An antibody Fv against Stage II sporulation protein AA

The surface this antibody covers is a largely helical, hydrophobic patch bordered by loops and charged side chains. It belongs to Stage II sporulation protein AA, the anti-sigma F factor antagonist, from Solirubrobacter.

Target sequence: MSELARVAAQWHGDLPVAVVHGEVDAANVAEIGVALRSLVTNRSSVLIVDLSPTTYLDSAGINLMFSLGDELRGRQLNLRLVIAPRSPISRMLAITGLDKAYPTYATLDEALSA

Starting design: VH: QVQLVQSGAEVKKPGSSVKVSCKASGGNFKIIFISWVRQAPGQGLEWMGWINLYVKVKNYAQKFQGRVIITADESSNTAYMELNSLKSEDTAVYYCAKMELEFPKDDPDGFVLYLDIWGQGTMVTVSS VL: DIVLTQTPLSLPVSLGDQASISCRSSQSVEDGNGYSYLHWYLQKPGQSPKLLIYKTSTRYSGVPDRFSGSGSGTDFTLKISRVEAEDLGVYFCSQGNESLQITFGAGTKLELK

Folding the sequences together gives this model.
């Protein structure tokens, strides 16, 4: 199992934020997925996933984000994404369409106030 | 195991349009990209464009810009290629293929694109 | 636009021969970290093309080890150490990289003498 990525949890009131650090790939995507799903709560209609410190995301990681978004939508919950300008994964999100499928913000503050 | 099944052969007159379908089955359709490639009789391969099946991000070859329309229906996991204003030189076998997209770790602007699974091909004949 | 030039366009062989096919690109198809955008496909008579080698030298699943790819920069080579009857057909090189465009060489027909 890769130890290249981790999820750090933050709470802003009842609003969960998952901050994804490092490199997400097929070797660690299952563990990252468990960590992300553990932050879904009945106290918030939103999960924020902050990809600003994410340095790599392959097709397995992209698939995880789509799968998570679909799961949340089925529960009438919303996924919000944060990605800093000029992030190394920005073009990959655009080409795969992830940033078109879910509301995407340049800063955490913007995602929190949306 | 992704499989691609294309619609049947078509005979068309010059000036008309053709729409070829490509249904994907097996695999996870959220991230599937479909490329369209044609091959005139006795000729090589010409790439026409690609589409992401789920969110419909797409790109066209410059040669076909303005004549080709590539679309997708997420609910049926089907991609379509429509070629307008057909001419006799458009007579070809039209293939769909699953495009793999790899992201180089140390090159954020680079992408590796290759076609790993191909449909059976659709013969389109344009004759008067 | 990247142009791929294959040589030869026709390669007559006897079974058991070693075969070598060249692909030259108009621009470099490797990045500075060794990633390659050059791929090889085989189209057997009456069939769809099939992926044979990707990223210059990586054999696709199920491809025998008698196939090998090599090269760098603008010059790439596909070799078959011992040609078998099932290897006959047309070989295409291909690239797809930063512009999200895909191009093919004109093809090399591997055929019996």

Binder residues carry H: or L: for the heavy or light chain, and target residues have no prefix. Numbering runs sequentially along each chain and follows no antibody scheme. All structures and outcomes here are model predictions, not laboratory measurements. Each mutant is built on and compared with the current lead, initially the starting design.

Would the H:N28L mutant outcompete the starting design for the target? Plausibly not; they are predicted to be evenly matched. In CDR-H1, H:N28 only grazes N63 and the leucine finds no lasting partner, so little seems at stake. The asparagine stays.

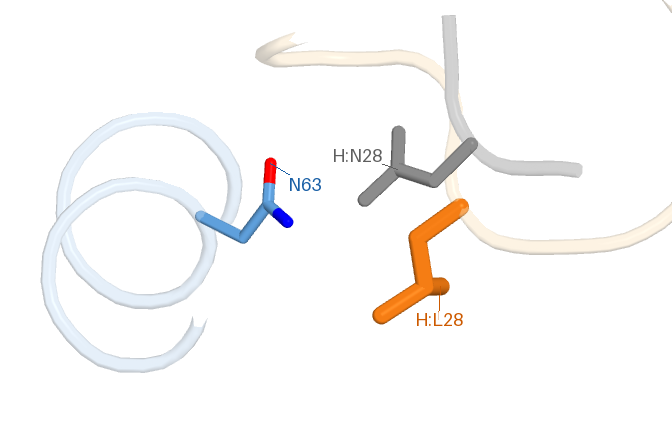
H:N28L beside target N63, with the old side chain gray, the new one orange and the target blue. These views use one predicted model apiece and draw its polar contacts as dashes; a bond that most other predictions lack is treated as absent in the text.

Would H:F33T hurt how this binder sticks to the target? Yes, it is predicted to hurt, and it is dropped. The CDR-H1 phenylalanine rests against I95 and T96, whereas threonine holds neither. Although H:L101 moves onto I95, the smaller, more polar side chain probably leaves this helix poorly covered.

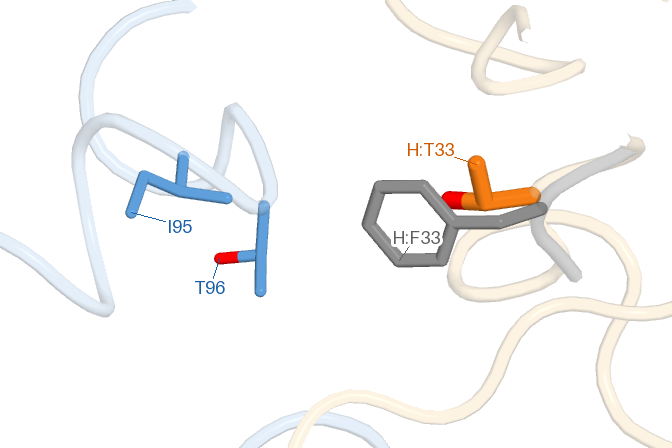
H:F33T with target I95 and T96.

Does H:Y54R/H:L101W impair binding? No, it improves predicted binding and becomes the current lead. In CDR-H2, arginine keeps the tyrosine's contact with F66 and adds a salt bridge to D70, despite the positive R73 nearby. In CDR-H3, a leucine that merely brushes I95 gives way to a broad ring lying against S59, I62 and T96. H:K30 also gains a backbone hydrogen bond to N63. Either replacement could help, and this mutant cannot separate them.

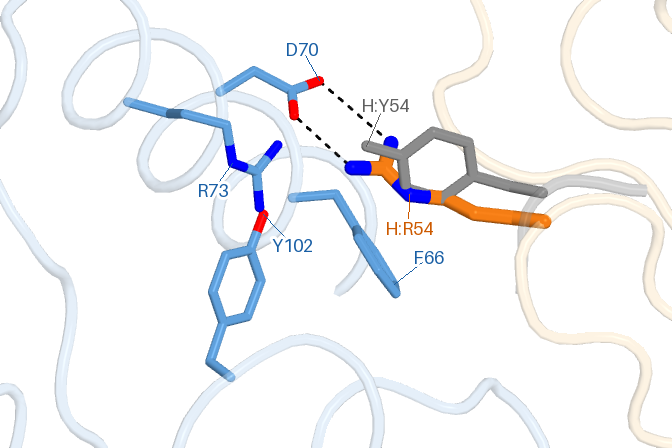
H:Y54R with target F66, D70, R73 and Y102.

What is H:F29L/H:F111R likely to do to binding? It is expected to diminish it, so neither replacement is kept. Position H:29 in CDR-H1 skims N63 with either residue. In CDR-H3, H:F111 leans on I95 while arginine makes no stable contact. Elsewhere, H:F103 reaches I95, and H:K105 meets E23 but loses its salt bridge to D25. Removing the ring from I95 is a plausible cause, though it is not isolated.

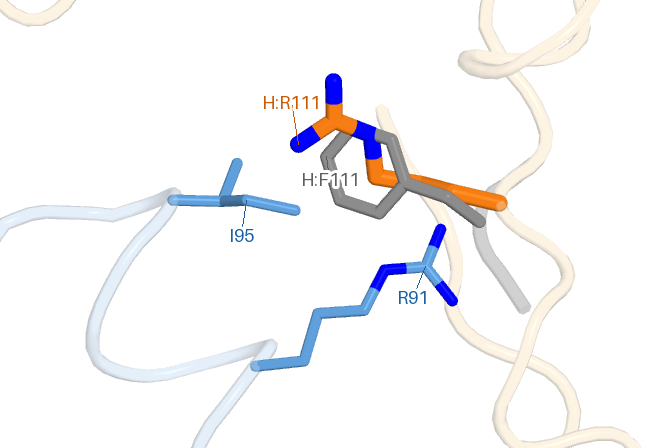
H:F111R with target R91 and I95.

Would H:P108R outcompete the current lead? Probably not; the two are modelled as about equal, and proline stays. This CDR-H3 proline sits against P88, which arginine hardly reaches. The H:K30 hydrogen bond to N63 and the H:F33 contact with T96 also disappear, suggesting that some contacts can go at little cost.

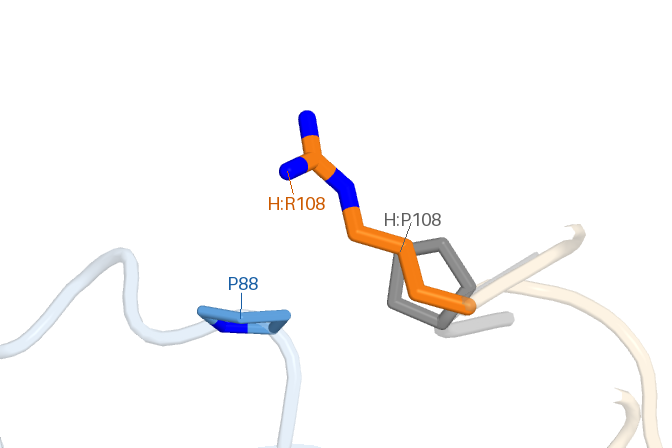
H:P108R with target P88.

Would H:I31V weaken the binder's hold? No, no real effect is predicted. The CDR-H1 isoleucine touches I62, F66 and T96, while the shorter valine retains only F66. A new hydrogen bond from H:N52 to the I95 backbone may offset the loss. The current lead keeps isoleucine.

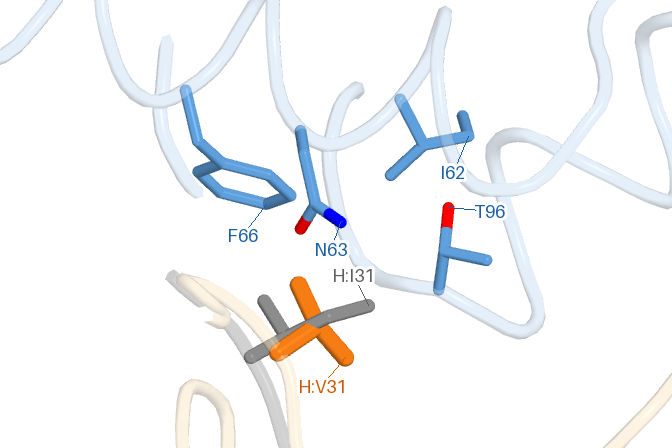
H:I31V with target I62, N63, F66 and T96.

Does H:V55T impair binding? No, computed binding improves, and the replacement is carried forward. In CDR-H2, valine lies against G97. Threonine keeps that contact, adds F66 and T96, and hydrogen bonds to the T96 backbone. The two side chains are similar in size, so the benefit probably comes from a hydroxyl that satisfies exposed backbone where the target helix ends.

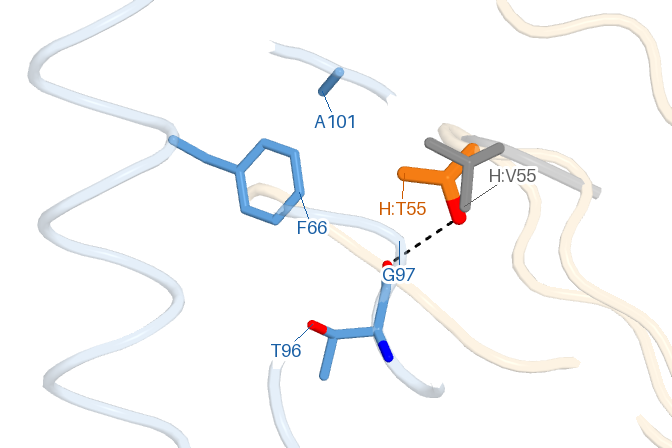
H:V55T with target F66, T96, G97 and A101.

What is L:S99A likely to do to binding? Likely nothing, according to the prediction. Neither serine nor alanine at this CDR-L3 position engages the target consistently, so removing the hydroxyl breaks no interface bond. Serine remains.

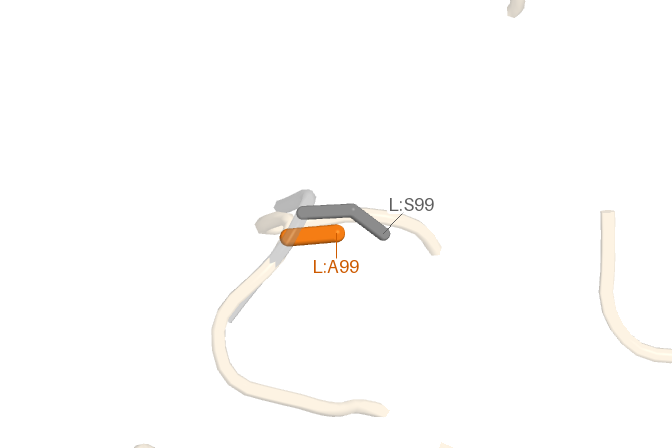
L:S99A, with no target residue near enough to be drawn.

Would the H:F33I mutant outcompete the current lead? Yes, it is predicted to, and it takes over. Isoleucine keeps I95 but releases T96. Around it, H:W50 meets I95, H:N52 bonds to the I95 backbone and H:K30 settles against N63. Meanwhile H:F111 leaves I95, and H:D109 and L:E98 lose backbone hydrogen bonds to R91. Given threonine's poorer showing, H:33 seems to need hydrophobic bulk, with isoleucine perhaps leaving its neighbours more room than a ring does.

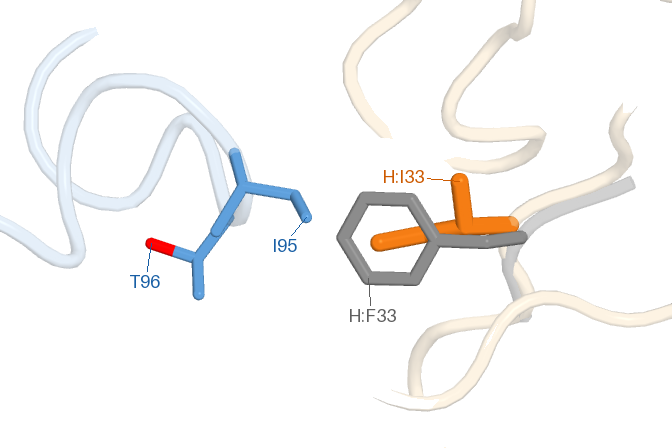
H:F33I with target I95 and T96.

Would H:T55Y hurt binding? Yes, it is predicted to hurt badly, and threonine stays. Tyrosine touches F66 and A101 but forfeits G97 and the hydrogen bond to the T96 backbone. H:K30 and H:R54 also come off F66, and H:W101 off S59. The large ring appears to push neighbouring parts of the binder out of place.

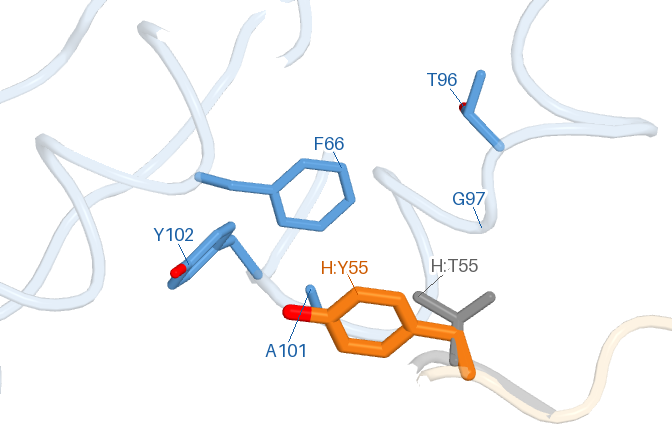
H:T55Y with target F66, T96, G97, A101 and Y102.

Does H:V57D/H:P108E impair binding? Yes, modelled binding is severely impaired, and both replacements are discarded. In CDR-H2, aspartate keeps valine's contact with K100 and adds a salt bridge to it, while glutamate at H:108 preserves the backbone hydrogen bond to R91. H:R54 even gains a hydrogen bond to Y102. However, H:T55 loses F66 and its bond to T96. That loss, or the cost of stripping water from new charges, may outweigh the gains, but the contacts do not fully explain so large a drop.

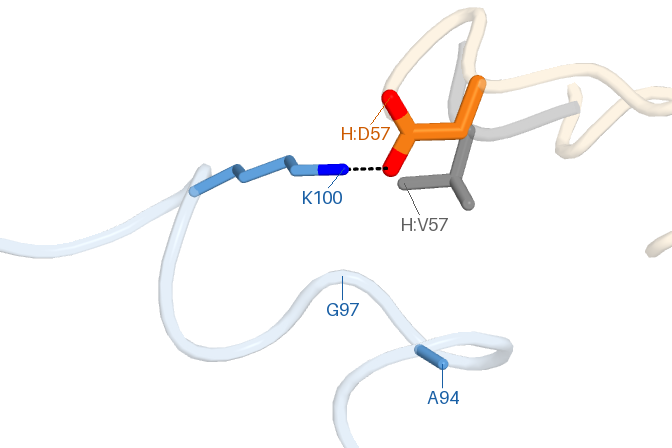
H:V57D with target A94, G97 and K100.

What is H:F103Y likely to do to binding? No real change is expected, so phenylalanine stays. Both rings at this CDR-H3 position cover R91 and M92. Tyrosine also touches Y56 and L57, with a backbone hydrogen bond to Y56 and a bond to the L57 backbone. These polar contacts may do little more than replace bonds to water.

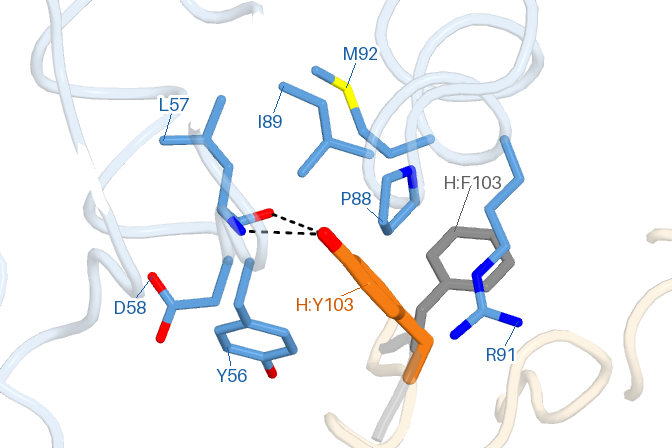
H:F103Y among target residues including Y56, L57, R91 and M92.

Would H:F29K/H:F103Y outcompete the current lead? Plausibly not; they look level in the prediction, and neither replacement is adopted. Lysine at H:29 is as loosely associated with N63 as phenylalanine is. Tyrosine again adds Y56 and L57 to R91 and M92, and H:T55 picks up side contact with T96. The apparent tolerance at H:29 suggests that H:F111R was the costly half of the earlier pair.

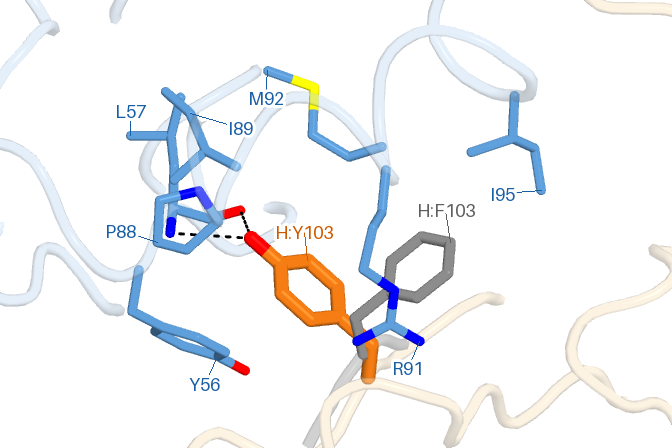
H:F103Y near target Y56, L57, R91, M92 and I95.

Would H:W101L hurt how the binder sticks? Yes, a large loss is predicted, and tryptophan is retained. Its ring spans S59, I62, I95 and T96, whereas leucine reaches only I95. H:I33, H:N52 and H:M99 lose their hold on I95 too. H:F111 returns to R91 and I95, and H:D109 to R91, without making up the difference. This reversal isolates H:W101, whose value probably lies in bridging two helices.

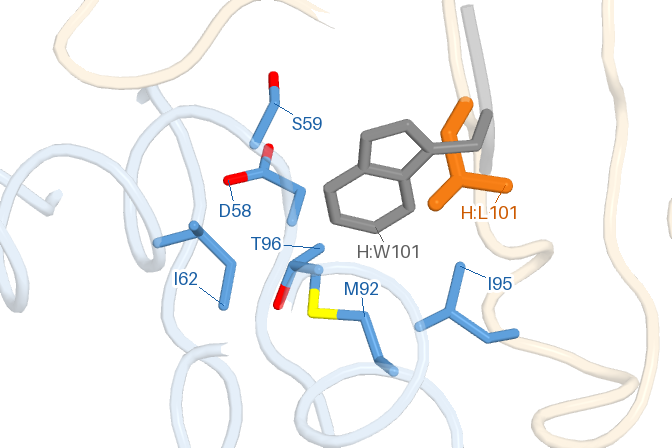
H:W101L with target S59, I62, I95, T96 and their neighbours.

Does H:T55I/H:F103P impair binding? Yes, predicted binding is impaired, and the current lead stands. Isoleucine keeps F66 and G97 and adds K100, but has no hydroxyl for the T96 backbone. Proline touches Y56 in place of R91 and M92. H:P108 gains P88, while H:G110 loses its backbone hydrogen bond to R91. Either the missing hydroxyl or the missing ring could be responsible.

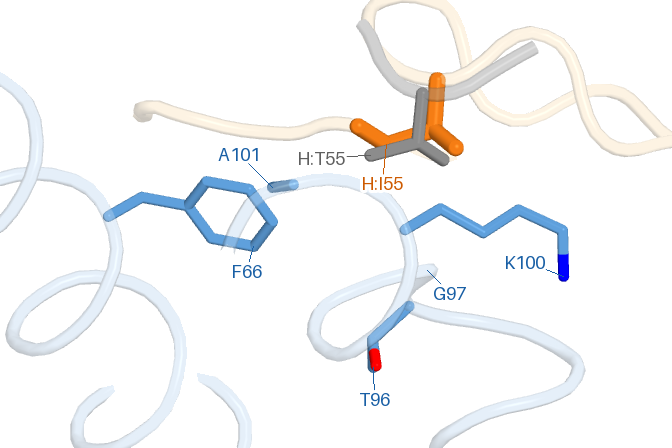
H:T55I with target F66, T96, G97, K100 and A101.

The best design overall is H:F33I/H:Y54R/H:V55T/H:L101W. It is predicted to bind far better than the start, with a confidently modelled interface.

Final design: VH: QVQLVQSGAEVKKPGSSVKVSCKASGGNFKIIIISWVRQAPGQGLEWMGWINLRTKVKNYAQKFQGRVIITADESSNTAYMELNSLKSEDTAVYYCAKMEWEFPKDDPDGFVLYLDIWGQGTMVTVSS VL: DIVLTQTPLSLPVSLGDQASISCRSSQSVEDGNGYSYLHWYLQKPGQSPKLLIYKTSTRYSGVPDRFSGSGSGTDFTLKISRVEAEDLGVYFCSQGNESLQITFGAGTKLELK

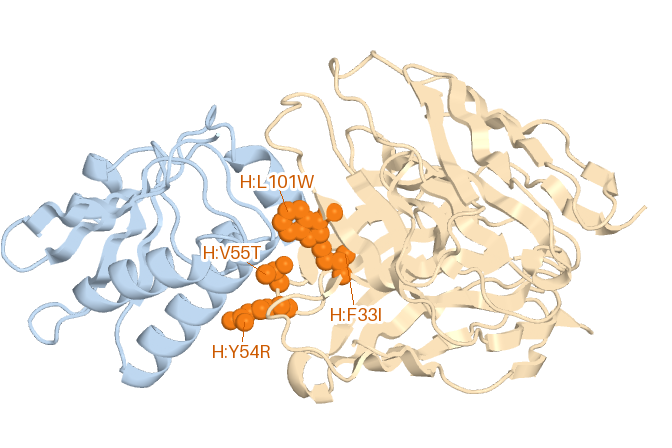
The final complex, with the target pale blue, the binder pale orange and the side chains that differ from the start as orange spheres.

The predictions favor a binder that covers F66, I95 and T96 with well-fitted hydrophobic groups, mostly from the heavy chain. The clearest preferences are a large aromatic at H:101 reaching across to S59 and I62, a branched nonpolar residue at H:33 against I95, and a compact hydroxyl-bearing residue at H:55 for the T96 backbone. Around this core, H:K30 and H:R54 pair with D70, H:K105 pairs with E23 and D25, and either phenylalanine or tyrosine at H:103 covers R91 and M92, although the separate worth of these contacts is untested. Positions H:28, H:29, H:31 and L:99 appear more forgiving.

The predictions disfavor leucine at H:101, a small polar residue at H:33 and a bulky ring at H:55. They also disfavor acidic residues at H:57 and H:108 together, where a new salt bridge comes with a much weaker modelled complex.